# Mutating a nanobody against a DUF503 protein

The target is a DUF503 domain-containing protein from an Acidimicrobiia bacterium: MHVLAVVYDLHIPGCQSLKERRSVLRPVLSGVARRFSVSVAETGHNDLWQRAEVGVAVVSGQTSQCRTLADELDRYMWSIPEIEVVGSTAHWLNTDE

The starting binder is a nanobody (VHH): EVQLLESGGGLVQPGGSLRLSCAASGRLSDLYSMAWFRQAPGKERELVSEIYWNGRTRYADSVKGRFTISRDNSKNTLYLQMNSLKPEDTAVYYCNALDFEEPGVSNYWGQGTLVTVSS

Modelled complex:
């Protein structure tokens, strides 16, 4: 069993309130969840109007499927005009010996 | 269903130019990314450039300033203008389309066109 976690560091240009921040991020999270068979949640930078950390996790029996999904997810995240991807970091958790 | 067909590859001297075309049959949704990848012998396939549904583009550092990605929506065709070509650009170039239609994501690949940069 292979688990891939990807952490996105996002910038939300021009955001001026926590309420506005939430209105941008909720569609981002739901868009990921509807398009990919993954777990997704906001995981950090909650105190900052223009920053967010979003975590995504996927499980597969094959690392190649996780890598394909990660590549597709990266391209999806870059397609969203309301955010800028500052960075992404991949973390592998494998249960095989 | 989308099918992608590349053309425009060939042999060119260093410093030369080529323009690759990728004709798409079928329709992408309103949310998509199209891209050019390349694979040199003995190397992994790498992203060269992307263009998104809203016209945003990205380039690999190795081609920035030399290559230009563009799309003609009326002809449903993706282009890659390659200028100042170097021997290191020799590879099979692949057209790719990623459609973010719900539910799921559809990933389409062309068969590739060979670009050889050699004196």
């Amino acid at each position: 069993m292979h688990v891939l976690a990807v952490v996105y560091d996002l910038h939300i240009p021009g955001c001026q309130s926590l309420k506005e921040r939430r209105s941008v991020l909720r569609p981002v999270l739901s868009g990921v969840a509807r398009r990919f068979s993954v777990s997704v949640a906001e995981t950090g930078h909650n105190d900052l109007w223009q920053r967010a950390e979003v975590g995504v996790a996927v499980v597969s029996g094959q690392t190649s499927q996780c890598r394909t999904l990660a590549d597709e997810l990266d391209r999806y995240m870059w397609s969203i005009p309301e955010i800028e991807v500052v960075g992404s970091t991949a973390h592998w958790l494998n249960t095989d010996e | 269903e989308v099918q992608l067909l590349e053309s425009g590859g060939g042999l060119v001297q260093p410093g030369g130019s080529l323009r690759l075309s990728c004709a798409a049959s079928g329709r992408l949704s309103d949310l998509y990314s199209m891209a050019w990848f390349r694979q040199a012998p003995g190397k992994e396939r790498e992203l060269v450039s992307e263009i998104y549904w809203n016209g945003r583009t990205r380039y690999a550092d190795s081609v920035k300033g030399r290559f230009t990605i563009s799309r003609d929506n009326s002809k449903n065709t993706l282009y890659l203008q390659m200028n100042s070509l170097k021997p290191e650009d020799t590879a099979v170039y692949y057209c790719n389309a990623l459609d973010f239609e719900e539910p799921g994501v559809s990933n389409y690949w062309g068969q590739g066109t060979l670009v050889t940069v050699s004196s």

The site is mostly helical. On the target, R75 lies among acidic E72 and D74, aromatic Y76 and W78, and S79, while R34, R35 and the loop residue F36 form a second patch. The nanobody meets the site with its three loops, CDR1, CDR2 and CDR3.

All structures and outcomes here are computed predictions, and none is a laboratory measurement. Each mutant is made from the best binder so far, the template, and compared with it. Numbering is sequential along each chain and follows no antibody scheme. Residues belong to the binder unless marked as the target's.

## E50→I/Y52→K

In CDR2, E50 forms a salt bridge with target R75, and Y52 rests against target R75, W78 and S79. The mutant scores below the template.

I50 now contacts target W78. K52 reaches target W78 and S79 and hydrogen-bonds to the tryptophan's backbone, while R56 loses its own bond there. Removing an acid and adding a base near the target's arginine is probably unfavorable, though the two effects cannot be separated.

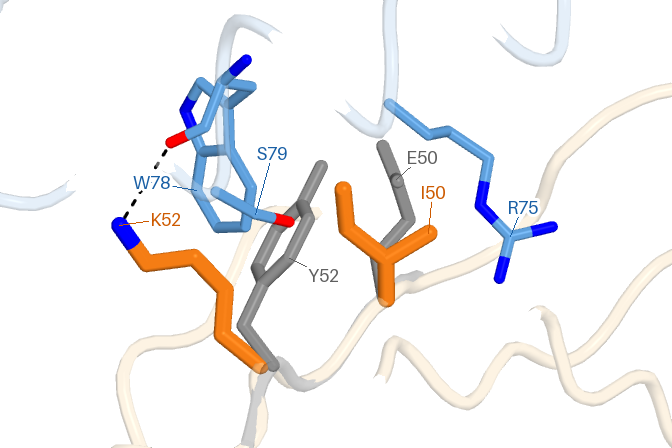
E50→I/Y52→K, with old side chains in gray, new ones in orange, and target R75, W78 and S79 in blue. These views use one predicted model apiece and draw its polar contacts as dashes; the description keeps to bonds found in a majority of the models.

## L98→E/E102→R

In CDR3, L98 lies against target E72 and R75, and E102 forms salt bridges with target R34 and R35. This pair scores far below the template.

The binder can no longer be placed reliably. Repulsion is a plausible cause, since the original pose would put an acid beside target E72 and an arginine beside two others.

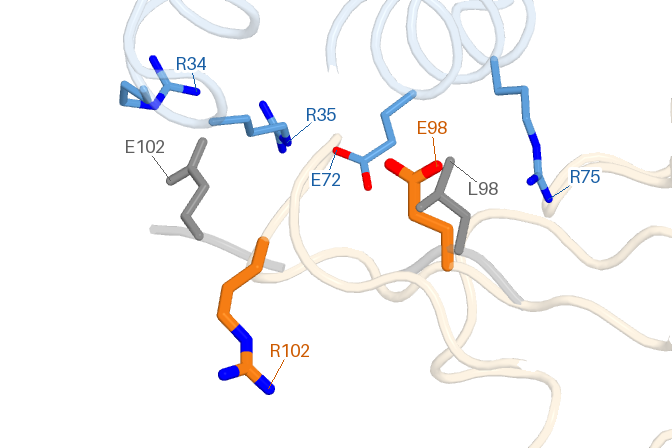
L98→E/E102→R overlaid on the template's pose, with target R34, R35, E72 and R75.

## L31→M/S33→A

In CDR1, L31 only grazes target R35, whereas S33 hydrogen-bonds to target R75. The result scores below the template.

M31 finds no lasting partner, and A33 hardly reaches the arginine. F37 gains contact with target R75, but Y52 loses it, and L98 parts from target E72. Loss of the serine hydroxyl may be the cost, although M31 could contribute.

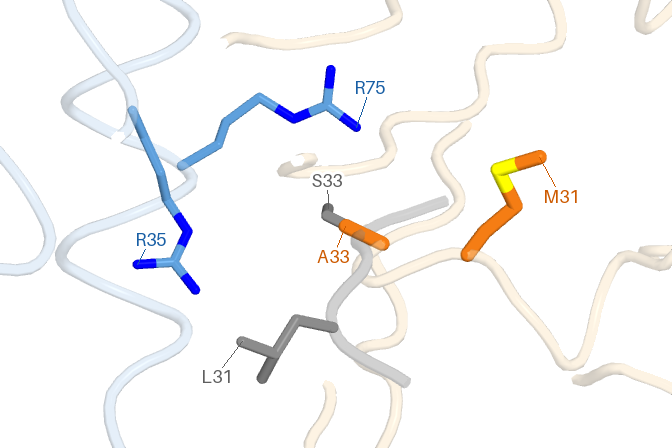
L31→M/S33→A beside target R35 and R75.

## R58→L

R58 in CDR2 forms a salt bridge with target D74 and leans on target W78. With leucine here, the design scores far below the template.

No dependable pose emerges. Leucine is shorter and uncharged, which suggests that arginine's reach, its charge or both help to position CDR2.

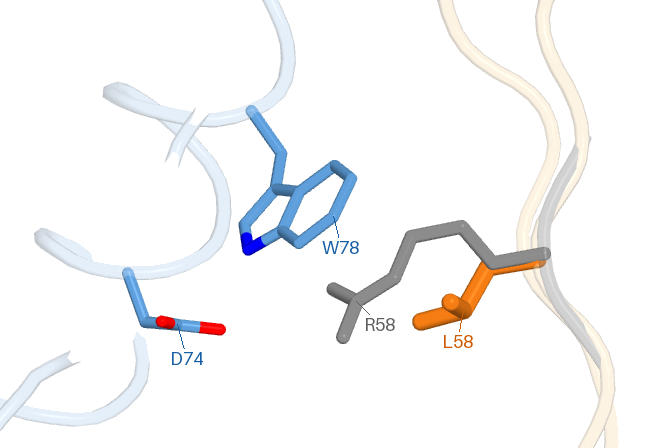
R58→L overlaid on the template's pose, with target D74 and W78.

## P103→L

P103 in CDR3 makes only glancing contact with target R34. The mutant scores above the template and takes its place.

L103 settles against target R34. Backbone hydrogen bonds appear from E101 to target R35 and from E102 to target R34, while F100's backbone bond and E102's packing and salt bridge with target R35 disappear. Proline restricts the backbone, so the gain may reflect a rearranged loop as much as leucine's own contact.

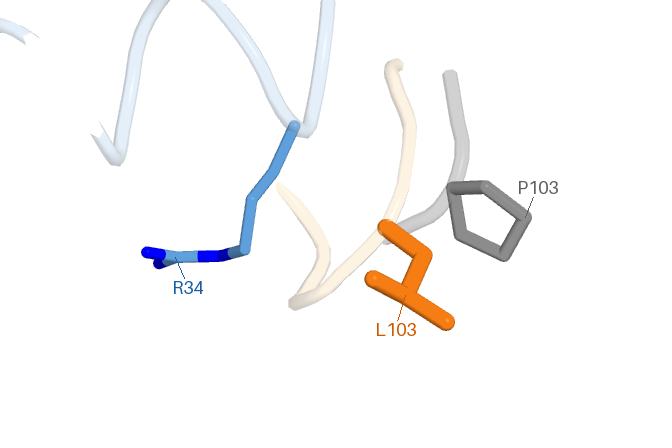
P103→L beside target R34.

## M34→Q/Y52→S

M34 in CDR1 just brushes target R75, and the Y52 ring covers target R75, W78 and S79. Together these mutations score below the template, which now carries L103.

Q34 remains marginal, and S52 touches only target W78. E50 gains contact with that tryptophan, F100 trades target S79 for target R35 and F36, and L98 loses target E72. Serine may be too small to fill the space, but its effect is not isolated.

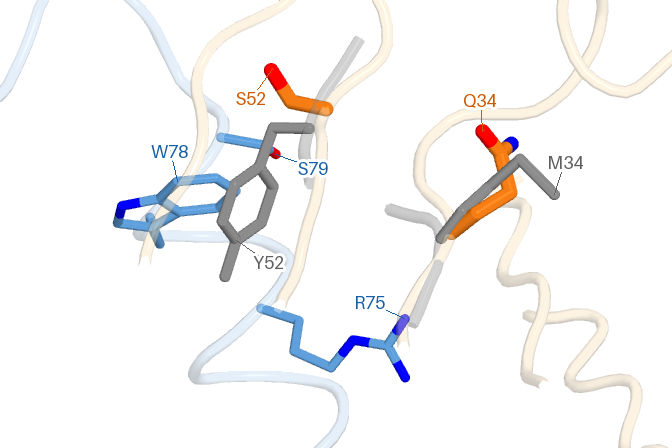
M34→Q/Y52→S beside target R75, W78 and S79.

## A35→Y/E50→I

A35 in CDR1 scarcely touches target R75, the salt-bridge partner of E50. This mutant scores far below the template.

Y35 presses against target R75, and I50 has no stable contact. Also lost are S33's hydrogen bond to target R75, R58's salt bridge to target D74 and F100's contact with target S79. Both mutants containing I50 fall short, suggesting that nonpolar contact is a poor substitute for pairing the arginine's charge. The bulky tyrosine may also crowd the site.

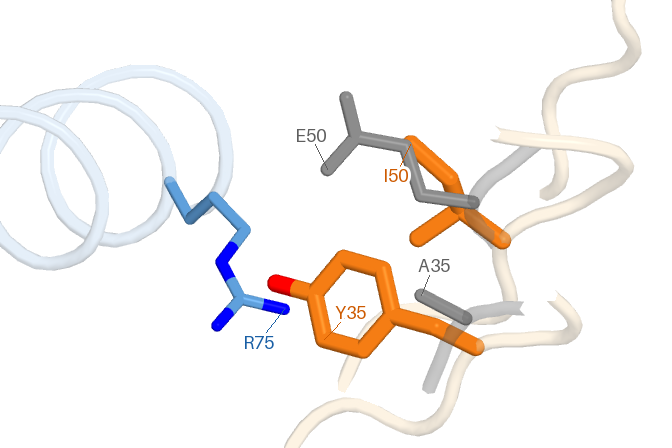
A35→Y/E50→I beside target R75.

## F100→Q

The ring of F100 in CDR3 sits against target R75, Y76 and S79. Glutamine scores far below the template.

Its pose is too uncertain for contacts to be read. A flexible, polar amide probably cannot replace the broad nonpolar face of the ring.

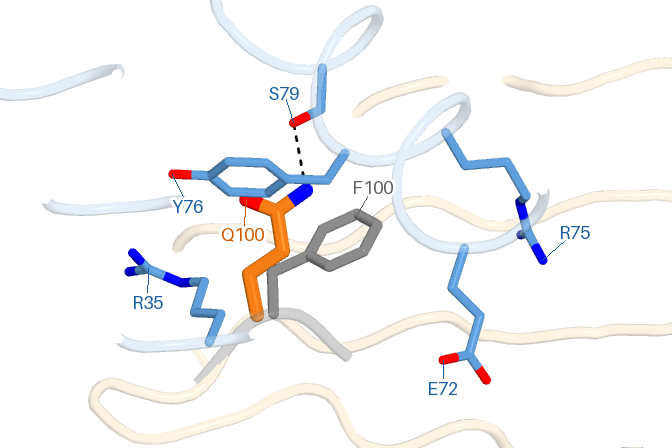
F100→Q with target R35, E72, R75, Y76 and S79.

## F100→D

Aspartate now replaces the same ring beside target R75, Y76 and S79. It too scores far below the template.

Again the binder has no reliable placement. An acid might seem suited to the nearby target arginines, but aspartate offers little packing surface and is costly to remove from water, which likely outweighs any attraction.

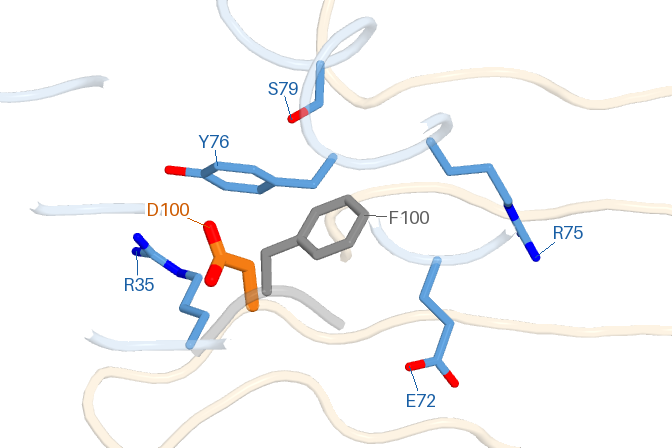
F100→D overlaid on the template's pose, with target R35, E72, R75, Y76 and S79.

## F100→M

Methionine puts a flexible hydrophobic chain where F100 meets target R75, Y76 and S79. The design scores far below the template.

M100 keeps only target Y76. Y32 gains contacts with target S79 and V105 with target E72, but W53 loses target P81, L98 loses target E72, and E101 loses its backbone bond to target R35. Taken together, the replacements at 100 suggest that the flat aromatic shape matters beyond hydrophobicity alone.

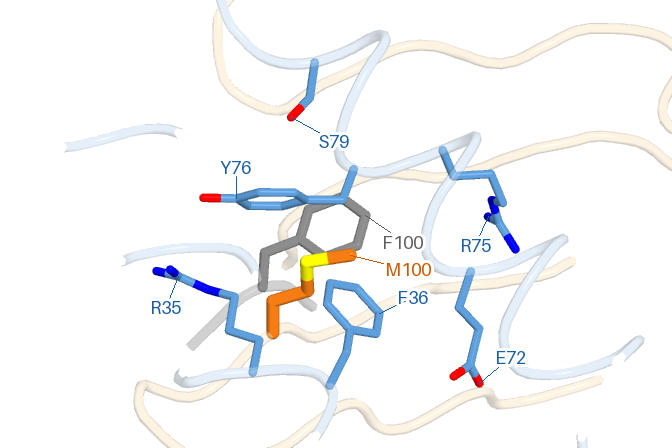
F100→M with target R35, F36, E72, R75, Y76 and S79.

## L31→F

L31, at the edge of contact with target R35, becomes a larger aromatic residue. This mutant scores far below the template.

No trustworthy pose results, and leucine's faint contact does not explain so large a drop. The ring might disturb the shape of CDR1.

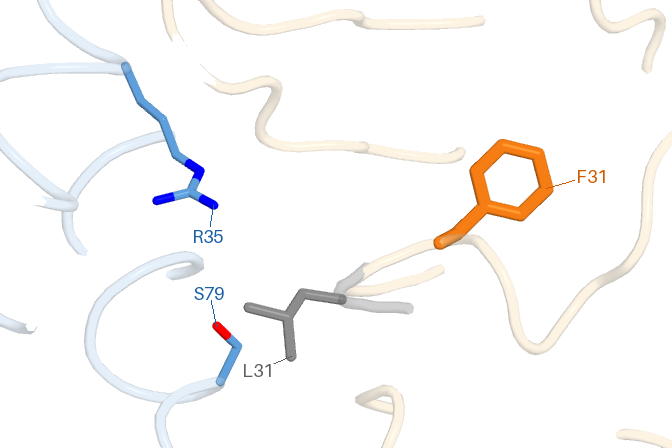
L31→F overlaid on the template's pose, with target R35 and S79.

## L98→Q/N107→R

L98 rests on target E72 and R75, and N107, also in CDR3, hydrogen-bonds to target E72. The combination scores far below the template.

Although arginine could in principle pair with that glutamate, the binder's placement becomes uncertain. Added polarity at 98, added bulk at 107 or both may be responsible.

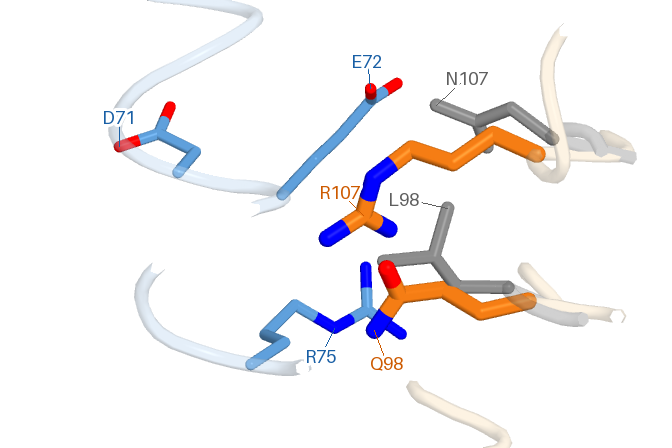
L98→Q/N107→R overlaid on the template's pose, with target D71, E72 and R75.

## Y52→L/L103→S

Y52 contacts target R75, W78 and S79, while L103 lies against target R34. This pair scores above the template, and both mutations are carried forward.

L52 keeps target W78 and S79, and S103 only skims target R34 and R35. E50 gains packing against target W78 and N107 against target E72, while F100 loses target R75. Leucine may fit beside the tryptophan better than charged lysine or small serine, and S103 may preserve the freedom gained by removing proline. Neither mutation can be credited alone.

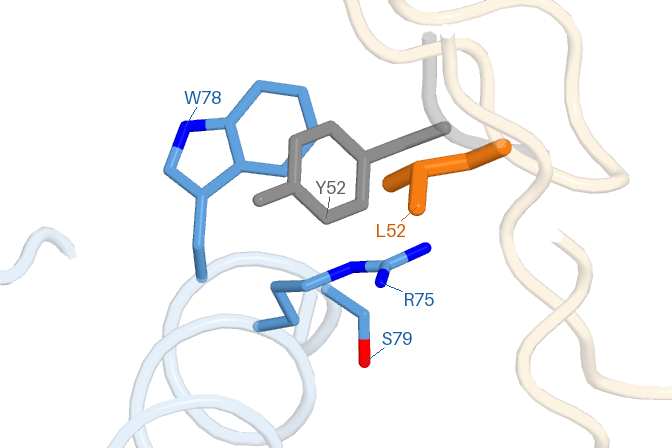
Y52→L beside target R75, W78 and S79.

## W53→H

In the new template, W53 of CDR2 rests against target S79. Histidine scores about level with it, and the template keeps tryptophan.

H53 makes no persistent contact, and F100 regains target R75. The contact made by W53 appears to contribute little, or its loss is offset.

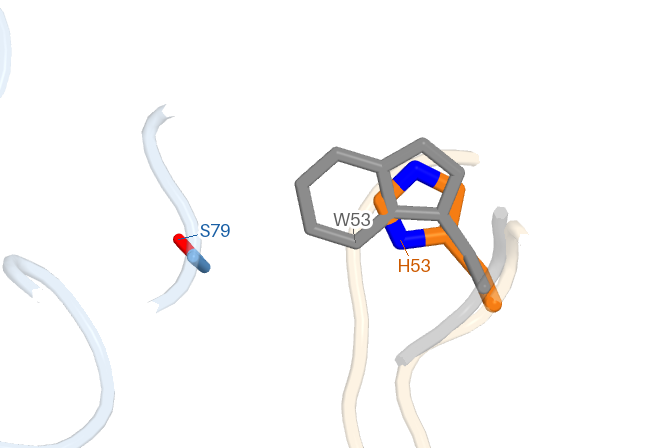
W53→H beside target S79.

## S33→P

S33 supplies a hydrogen bond to target R75. The proline mutant scores far below the template.

P33 hardly touches that arginine, although F100 regains contact with it. Like alanine earlier, proline lacks the hydroxyl, which supports a role for the hydrogen bond. It may also strain the CDR1 backbone.

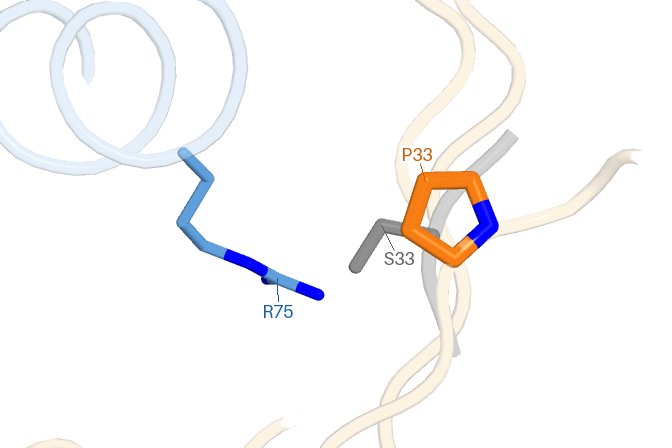
S33→P beside target R75.

## L31→I

L31, lightly touching target R35, is exchanged for its isomer. Isoleucine scores below the template.

I31 has no steady target partner, and the contacts offer little explanation. With methionine and phenylalanine also appearing in poorer mutants, leucine's shape may matter within the binder's own loop.

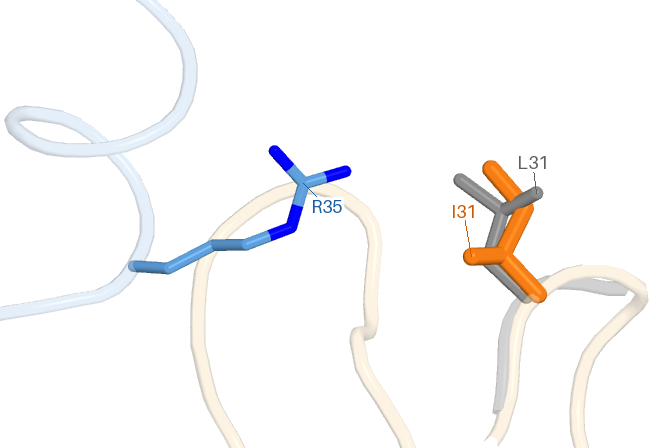
L31→I beside target R35.

## L98→I

The same exchange is made at L98, which sits against target E72 and R75. Here the mutant scores far below the template.

The binder adopts a different pose, with I98 against target S30 and R34. Isoleucine branches closer to the backbone and may not fit the original arrangement. Alongside the mutants containing E98 and Q98, this suggests a need for leucine's shape as well as its nonpolar character.

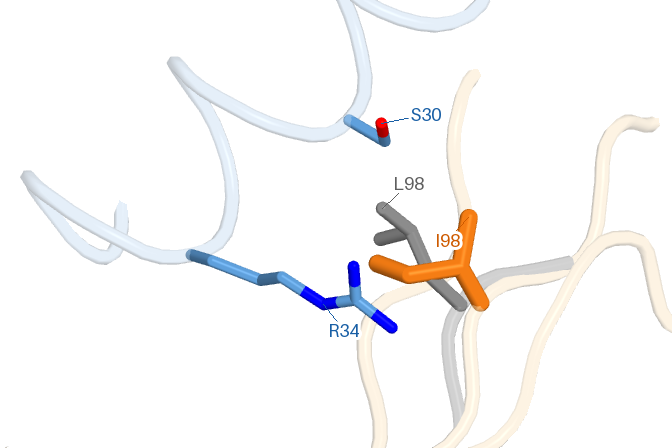
L98→I with the template overlaid on the mutant's pose, showing target S30 and R34.

## E101→G/N107→I

E101 makes a backbone hydrogen bond to target R35, and N107 both touches and hydrogen-bonds to target E72. The double mutant scores far below the template.

G101 retains the backbone bond, I107 scarcely reaches target E72, and F100 regains target R75. Losing the amide's hydrogen bond is a likely cost, though glycine could also loosen the loop.

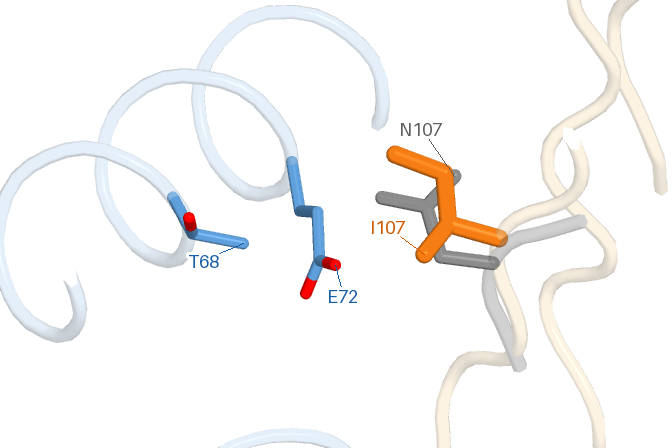
N107→I beside target T68 and E72.

## L31→F/R58→F

L31 grazes target R35, and R58 in this template lies against target W78. With phenylalanine at both positions, the design scores far below the template.

The pose cannot be assigned with confidence. L31→F alone causes a large drop in an earlier template, so this result says little about F58.

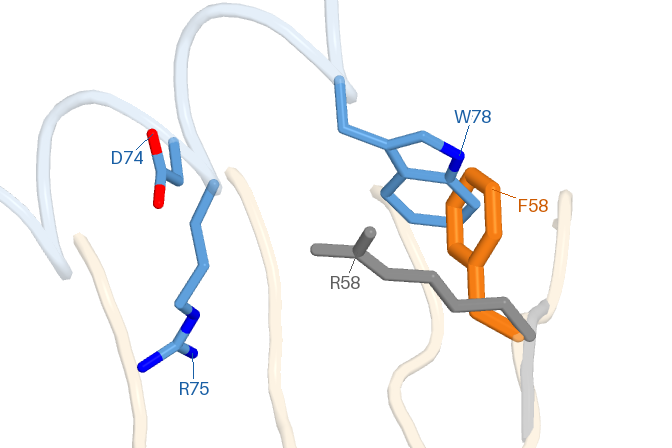
R58→F overlaid on the template's pose, with target D74, R75 and W78.

## The best design and what the target wants

The best design carries Y52→L/P103→S relative to the start: EVQLLESGGGLVQPGGSLRLSCAASGRLSDLYSMAWFRQAPGKERELVSEILWNGRTRYADSVKGRFTISRDNSKNTLYLQMNSLKPEDTAVYYCNALDFEESGVSNYWGQGTLVTVSS

It scores far above the starting nanobody, and its interface is predicted with confidence.

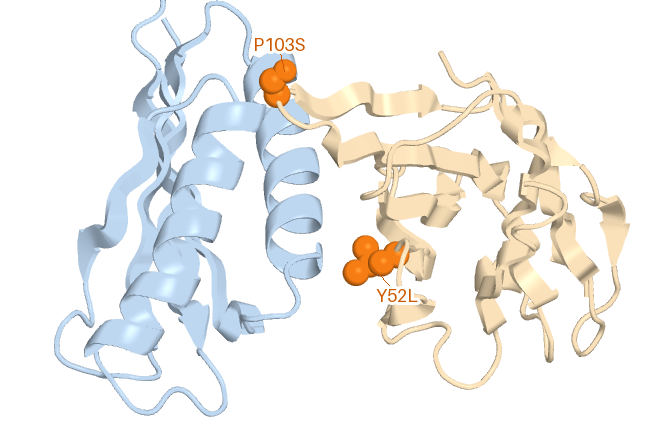
The final complex, with the target in pale blue, the binder in pale orange and the side chains of Y52→L/P103→S as orange spheres.

The predictions favor a binder that surrounds target R75, with an acid at 50, hydrogen-bonding side chains at S33 and N96, and nonpolar support from L98 and framework F37. Nearby, they favor an aromatic ring at 100 against target Y76 and a small amide at 107 for target E72. The evidence for E50 and N107 comes from double mutants, while F37 and N96 are untested.

Around target W78, the favored arrangement has leucine at 52 and arginine at 58, with R56 bonding to the target backbone. Position 53 tolerates histidine. Target R34 and R35 are met through backbone hydrogen bonds from E101 and E102, apparently helped by removing proline at 103, while V105 covers target R35 and F36.

The predictions disfavor taking polar partners away from target R75, placing like charges together, and replacing F100 with a nonaromatic side chain. They also favor keeping leucine at 31 and 98, where even isoleucine scores lower. Neither a conservative mutation nor a position with little target contact can be assumed harmless.